Biochemist: A glutamate on a helix of the target, a hydroxymyristoyl-ACP dehydratase from Xanthocytophaga, lies between two loops of our nanobody. Here are the starting sequences.

Target: MLINNLYTILQFEHQEKIEVSAQINVSHPIFKGHFPSMPILPGVCMVQLVKELIEEVHPHQTLLTHAGNIKFLSVINPEINDKVKVTIEIRNSDTNTITFTSSISQDQTIVFKFTGQLQNI

Nanobody: QVQLQESGGGSVQAGGSLKLSCAASGRTFSVHTVGWFRQAPGQDREFVATIQHDGSTKYADSVKGRFTISRDNAKNTGYLQMNSLKPEDTAVYYCAATLVTDATTVGQYHYWGQGTQVTVSS

Structural biologist: That is the target's E56, beside a strand running from T8 to F12. Numbering is sequential along each chain, with no antibody scheme. All the structures and binding effects we discuss come from prediction, not from laboratory measurement.

Biochemist: Every replacement is in the nanobody, and each variant is compared with the parent, the best design so far. What does R27M do?

Structural biologist: R27, in CDR1, rests against the target's E55. The replacement is predicted to diminish binding, and the model cannot place the variant reliably. Methionine probably lacks the positive charge that suits this acidic patch.

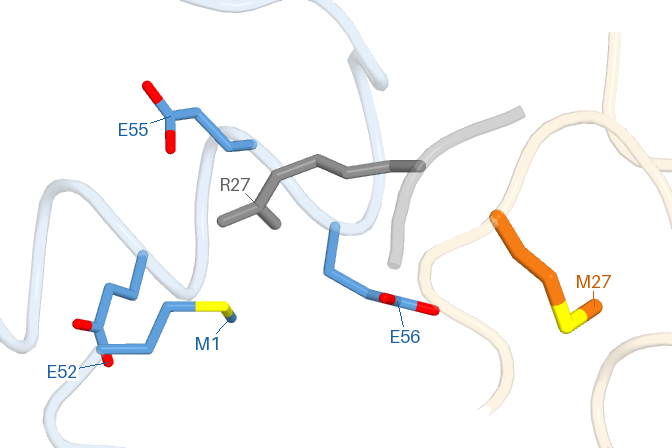
R27M near target M1, E52, E55 and E56, with the old side chain gray, the new one orange and target residues blue. Here and below, any dashes link polar atoms that lie close in one sampled model; the text follows the consensus of the predictions, so the two can differ.

Biochemist: What about Q52G with L99I?

Structural biologist: Q52, in CDR2, has no lasting target contact, while L99, in CDR3, nestles among the target's I3, I9, F12 and E56. Predicted affinity rises, and this becomes the parent. G52 stays clear and I99 has the same neighbors. Branching nearer the backbone may fit this mostly hydrophobic patch better, but the glycine could equally be responsible.

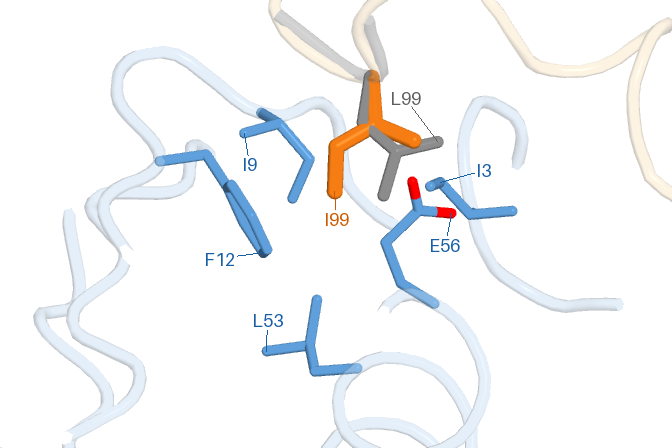
L99I among target I3, I9, F12, L53 and E56.

Biochemist: And T101V?

Structural biologist: T101, in CDR3, hydrogen bonds to the backbone of target I9 through both its main chain and its hydroxyl. Predicted affinity is essentially unchanged, so threonine stays. Valine keeps the main-chain bond and leans on target T8, which may offset losing the hydroxyl.

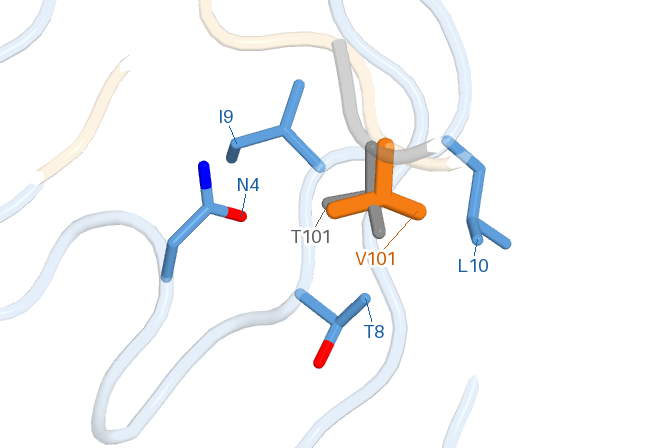
T101V beside target N4, T8, I9 and L10.

Biochemist: Suppose R27S, V100S, T101E and Y111F come together.

Structural biologist: In this parent R27 only grazes target Q61, V100 lies against Q11 and F12, and T101 bonds to I9. Y111, in CDR3, hydrogen bonds to the side chain and backbone of target E56. The set is computed to be strongly unfavorable, with no dependable pose. Losing the tyrosine hydroxyl or adding negative charge near an acidic site could hurt, but neither is isolated.

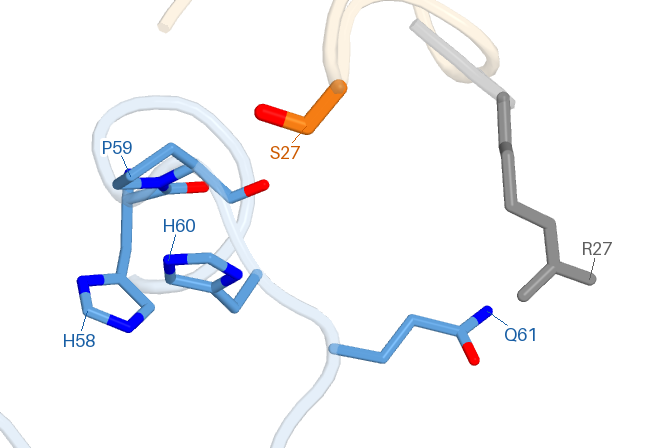
R27S near target H58, P59, H60 and Q61, with the variant laid onto the parent's pose.

Biochemist: How do V31Y and H32R fare?

Structural biologist: Both are in CDR1. V31 touches target I3 and makes a backbone hydrogen bond to N4, while H32 sits against E56 and hydrogen bonds to it. The pair is predicted to diminish binding. Yet Y31 adds contact with target M1 and a hydrogen bond to E56, and R32 forms a salt bridge with E56. Perhaps two bulky residues compete for one carboxylate.

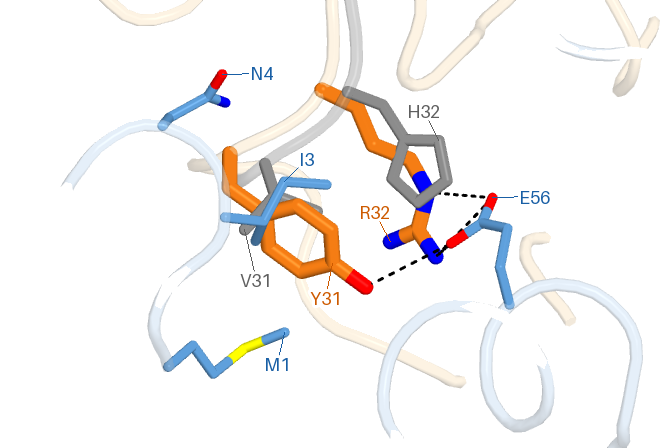
V31Y and H32R with target M1, I3, N4 and E56.

Biochemist: What happens with Y111H alone?

Structural biologist: Y111 lies against target E56, bonding to its side chain and backbone. Predicted affinity falls. Histidine keeps the contact and the side-chain bond but loses the backbone bond, probably because it lacks tyrosine's reach.

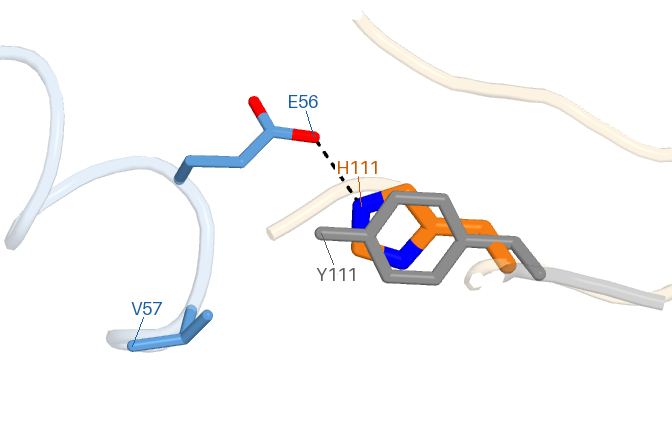
Y111H beside target E56 and V57.

Biochemist: And I99L with H110Y?

Structural biologist: I99 occupies the hydrophobic patch. H110, also in CDR3, rests on target F12 and hydrogen bonds to its backbone. Here predicted affinity falls sharply. L99 keeps the same neighbors, while Y110 touches F12 and E56 and shifts its hydrogen bond to E56. The larger ring may fit poorly, though the return to leucine may also cost something.

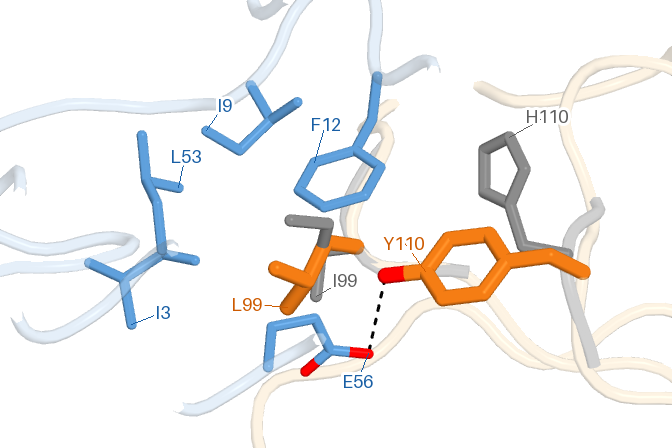
I99L and H110Y among target I3, I9, F12, L53 and E56.

Biochemist: What comes of V31I and T101L?

Structural biologist: V31 meets target I3 and N4, and T101 bonds to the I9 backbone. Together the replacements are predicted to diminish binding greatly. I31 additionally reaches target M1, and L101 touches T8 while keeping the main-chain bond. The contacts don't explain the drop, since valine at 101 also loses the hydroxyl with no predicted penalty.

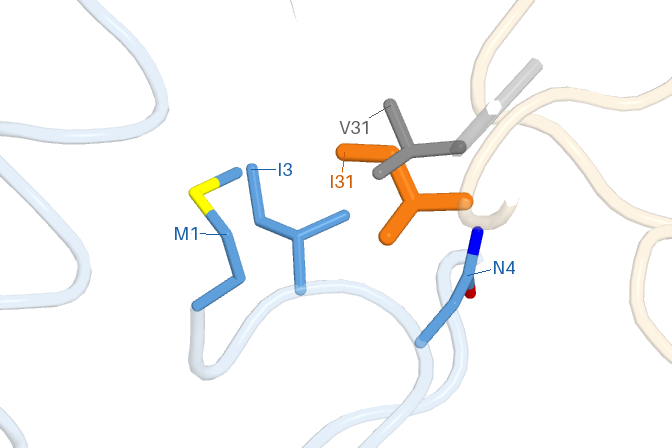
V31I beside target M1, I3 and N4.

Biochemist: Take I99L, V100L, T101D and Y111V.

Structural biologist: The parent's residues 99 to 101 follow the target strand from I9 to F12, and Y111 holds E56. This combination is computed to be highly unfavorable, and no convincing complex emerges. Valine cannot make tyrosine's hydrogen bonds, and aspartate puts a charge against the strand, but the blame cannot be divided.

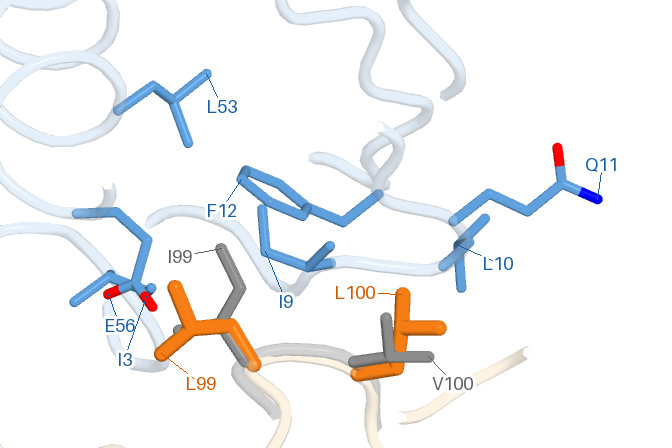
I99L and V100L with target I3, I9, L10, Q11, F12, L53 and E56, the variant laid onto the parent's pose.

Biochemist: What does H53Y do?

Structural biologist: H53, in CDR2, leans on target N4. The replacement is predicted to boost binding and is carried forward. Tyrosine still meets N4; elsewhere T101 gains contact with target T8, and Y111 sits less snugly on E56. The broader ring plausibly covers the asparagine's flat amide better.

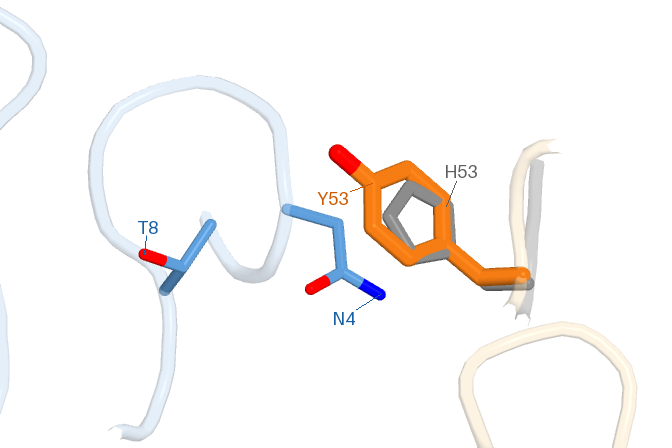
H53Y near target N4 and T8.

Biochemist: And Y53M?

Structural biologist: With Y53 lying on target N4 in the parent, the change to methionine is computed to be very unfavorable. The nanobody no longer settles into a credible pose. That suggests the position needs a rigid, flat ring and that a flexible hydrophobic chain is no substitute.

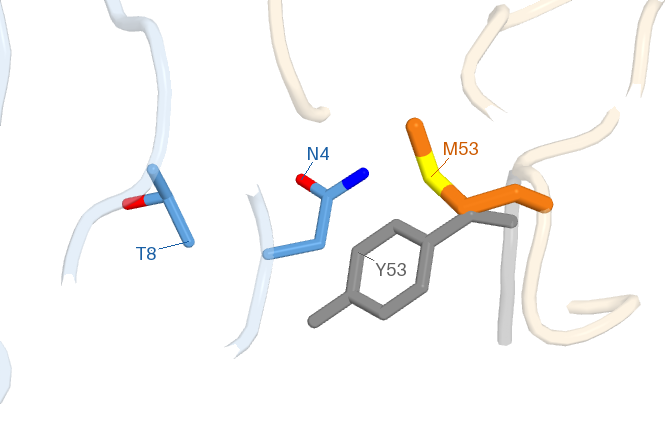
Y53M near target N4 and T8.

Biochemist: How about Y53N, I99V, V100T and T101Y?

Structural biologist: Y53 covers target N4, I99 fills the hydrophobic patch, V100 lies along L10, Q11 and F12, and T101 meets T8 and I9. Predicted affinity falls steeply. N53 hydrogen bonds to the N4 backbone, V99 and Y101 keep their neighbors, and T100 only brushes the strand. Losing the ring at 53 and the nonpolar contact at 100 are plausible causes, though neither is separated here.

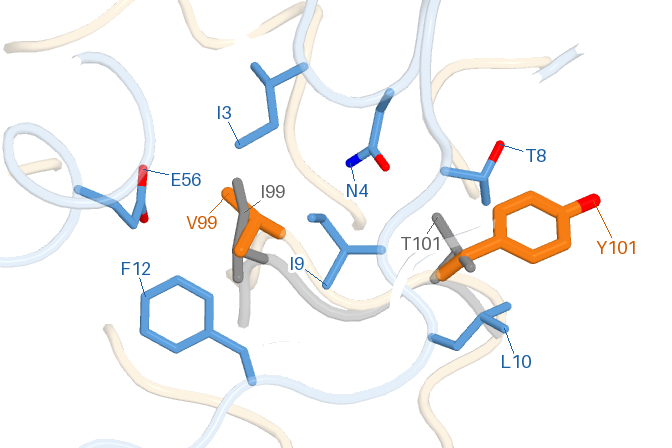
I99V and T101Y with target I3, N4, T8, I9, L10, F12 and E56.

Biochemist: What of R27K, I99Q, H110L and Y111R?

Structural biologist: R27 now touches target P59 and engages E56 through a salt bridge and a backbone hydrogen bond. I99 sits in its patch, H110 on F12, and Y111 bonds to E56. The variant is predicted to diminish binding severely, and its placement is uncertain. Positive charge evidently isn't enough, and a polar glutamine probably suits the hydrophobic patch badly.

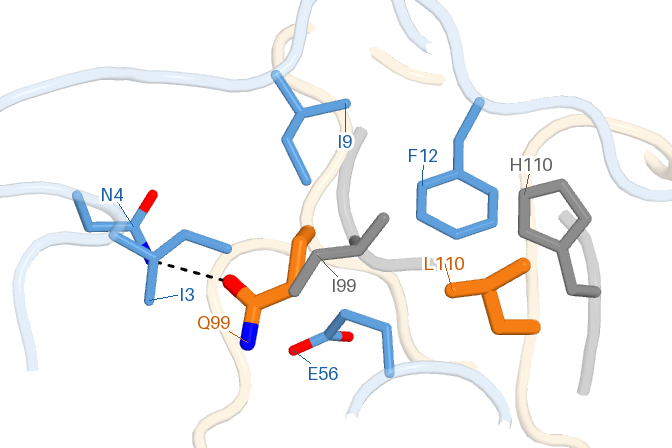
I99Q and H110L among target I3, N4, I9, F12 and E56.

Biochemist: And H32Y by itself?

Structural biologist: H32 touches and hydrogen bonds to target E56. Tyrosine is computed to be unfavorable. It keeps both interactions, but V31 loses target I3, and R27 leaves P59 and moves its backbone bond from E56 to E55. The larger ring seems to displace the rest of CDR1.

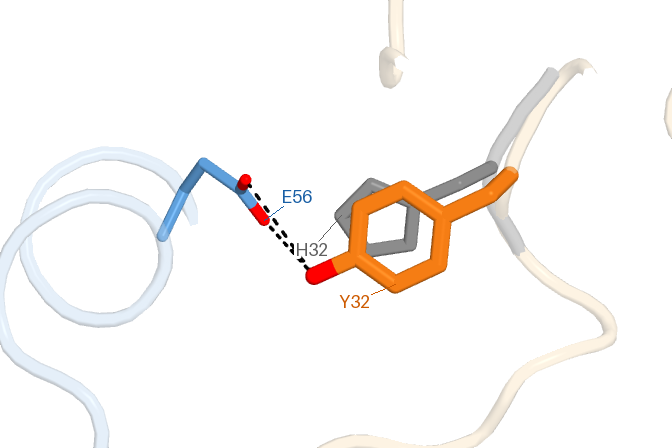
H32Y beside target E56.

Biochemist: What happens with G26L, V31K, T101V and H110M?

Structural biologist: G26, in CDR1, makes no persistent target contact. V31 meets target I3 and N4, T101 meets T8 and I9, and H110 rests on F12 and bonds to its backbone. Predicted affinity rises, giving a new parent.

L26 stays off the target. K31 keeps valine's contacts, reaches M1 and forms a salt bridge with E56, while R27 moves its own salt bridge to E55. V101 retains the main-chain bond to I9, and M110 lies against F12 and E56 without the hydrogen bond. Giving each glutamate a positive partner may help, but no single replacement can take the credit.

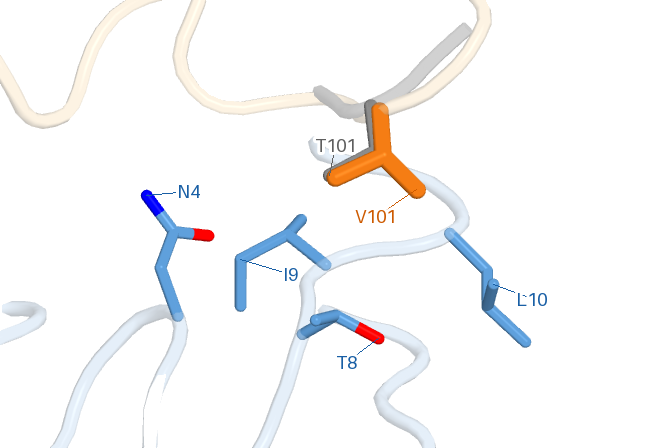
T101V with target N4, T8, I9 and L10.

Biochemist: What about R27S, Y53T, M110L and Y111N?

Structural biologist: R27 pairs with target E55 and touches P59 and H60. Y53 covers N4, M110 spans F12 and E56, and Y111 bonds to E56. The set is computed to be markedly unfavorable, leaving no trustworthy pose. The likely reason is that it removes R27, Y53 and Y111, each of which has a predicted cost when replaced singly.

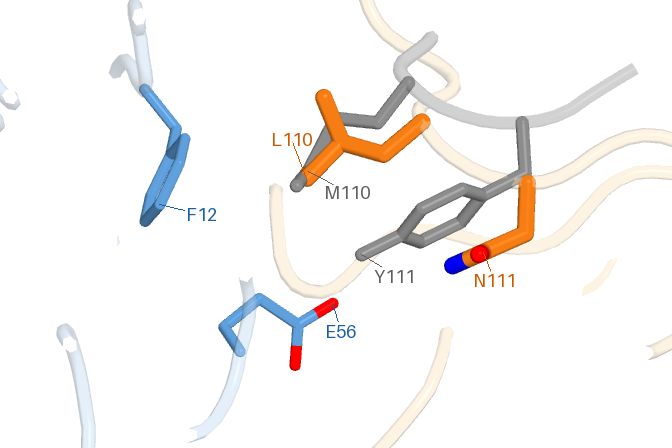
M110L and Y111N beside target F12 and E56.

Biochemist: And R27G, H32F, Y53V and I99V?

Structural biologist: R27 pairs with target E55, H32 bonds to E56, Y53 lies on N4, and I99 fills the hydrophobic patch. Predicted affinity falls a long way, and the model finds no reliable arrangement. A charge, a hydrogen-bonding group and the ring at 53 vanish together, and any of those losses could contribute.

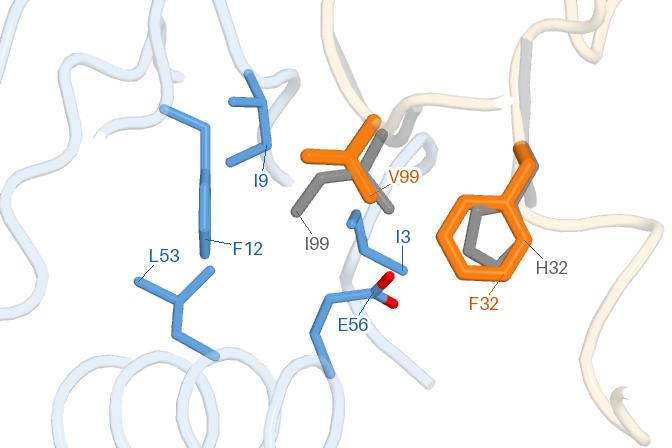
I99V and H32F with target I3, I9, F12, L53 and E56, the variant laid onto the parent's pose.

Biochemist: Which design comes out best overall?

Structural biologist: The one carrying G26L, V31K, Q52G, H53Y, L99I, T101V and H110M. Its predicted binding is far stronger than the starting nanobody's, and its interface is modelled with confidence.

Final sequence: QVQLQESGGGSVQAGGSLKLSCAASLRTFSKHTVGWFRQAPGQDREFVATIGYDGSTKYADSVKGRFTISRDNAKNTGYLQMNSLKPEDTAVYYCAATIVVDATTVGQYMYWGQGTQVTVSS

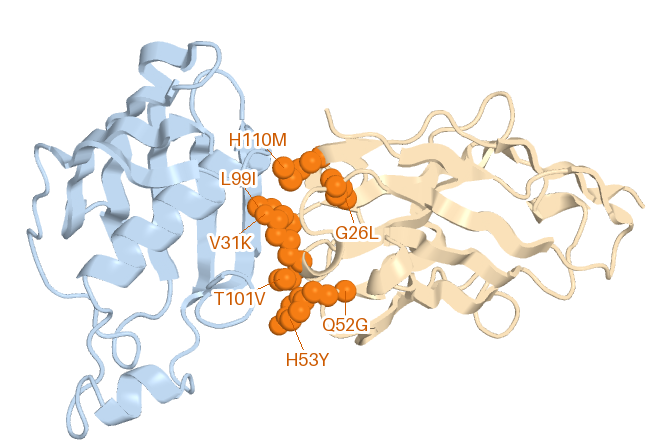
The final complex, with the target pale blue, the nanobody pale orange and side chains that differ from the start as orange spheres.

Biochemist: So what does this target want from a binder?

Structural biologist: Around the target's E55 and E56, the predictions favor arginine at nanobody position 27, a compact histidine at 32 and a long-reaching tyrosine at 111. At 53 they favor an aromatic ring over target N4, with tyrosine the best tried. Along the target strand they favor branched nonpolar residues, I99 and V100, and a small threonine or valine at 101 whose backbone pairs with I9. K31 and M110 belong to the best design, but their support, like that for I99 and V100, comes only from combined changes.

The predictions argue against removing the charge at 27, enlarging 32, shortening 111 or losing the ring at 53. Large or acidic residues at 101 and polar ones at 99 or 100 also look risky, though they appear only in combinations. Extra bonds to target E56 do not by themselves raise predicted affinity, so they seem worth having only when the surrounding side chains still fit.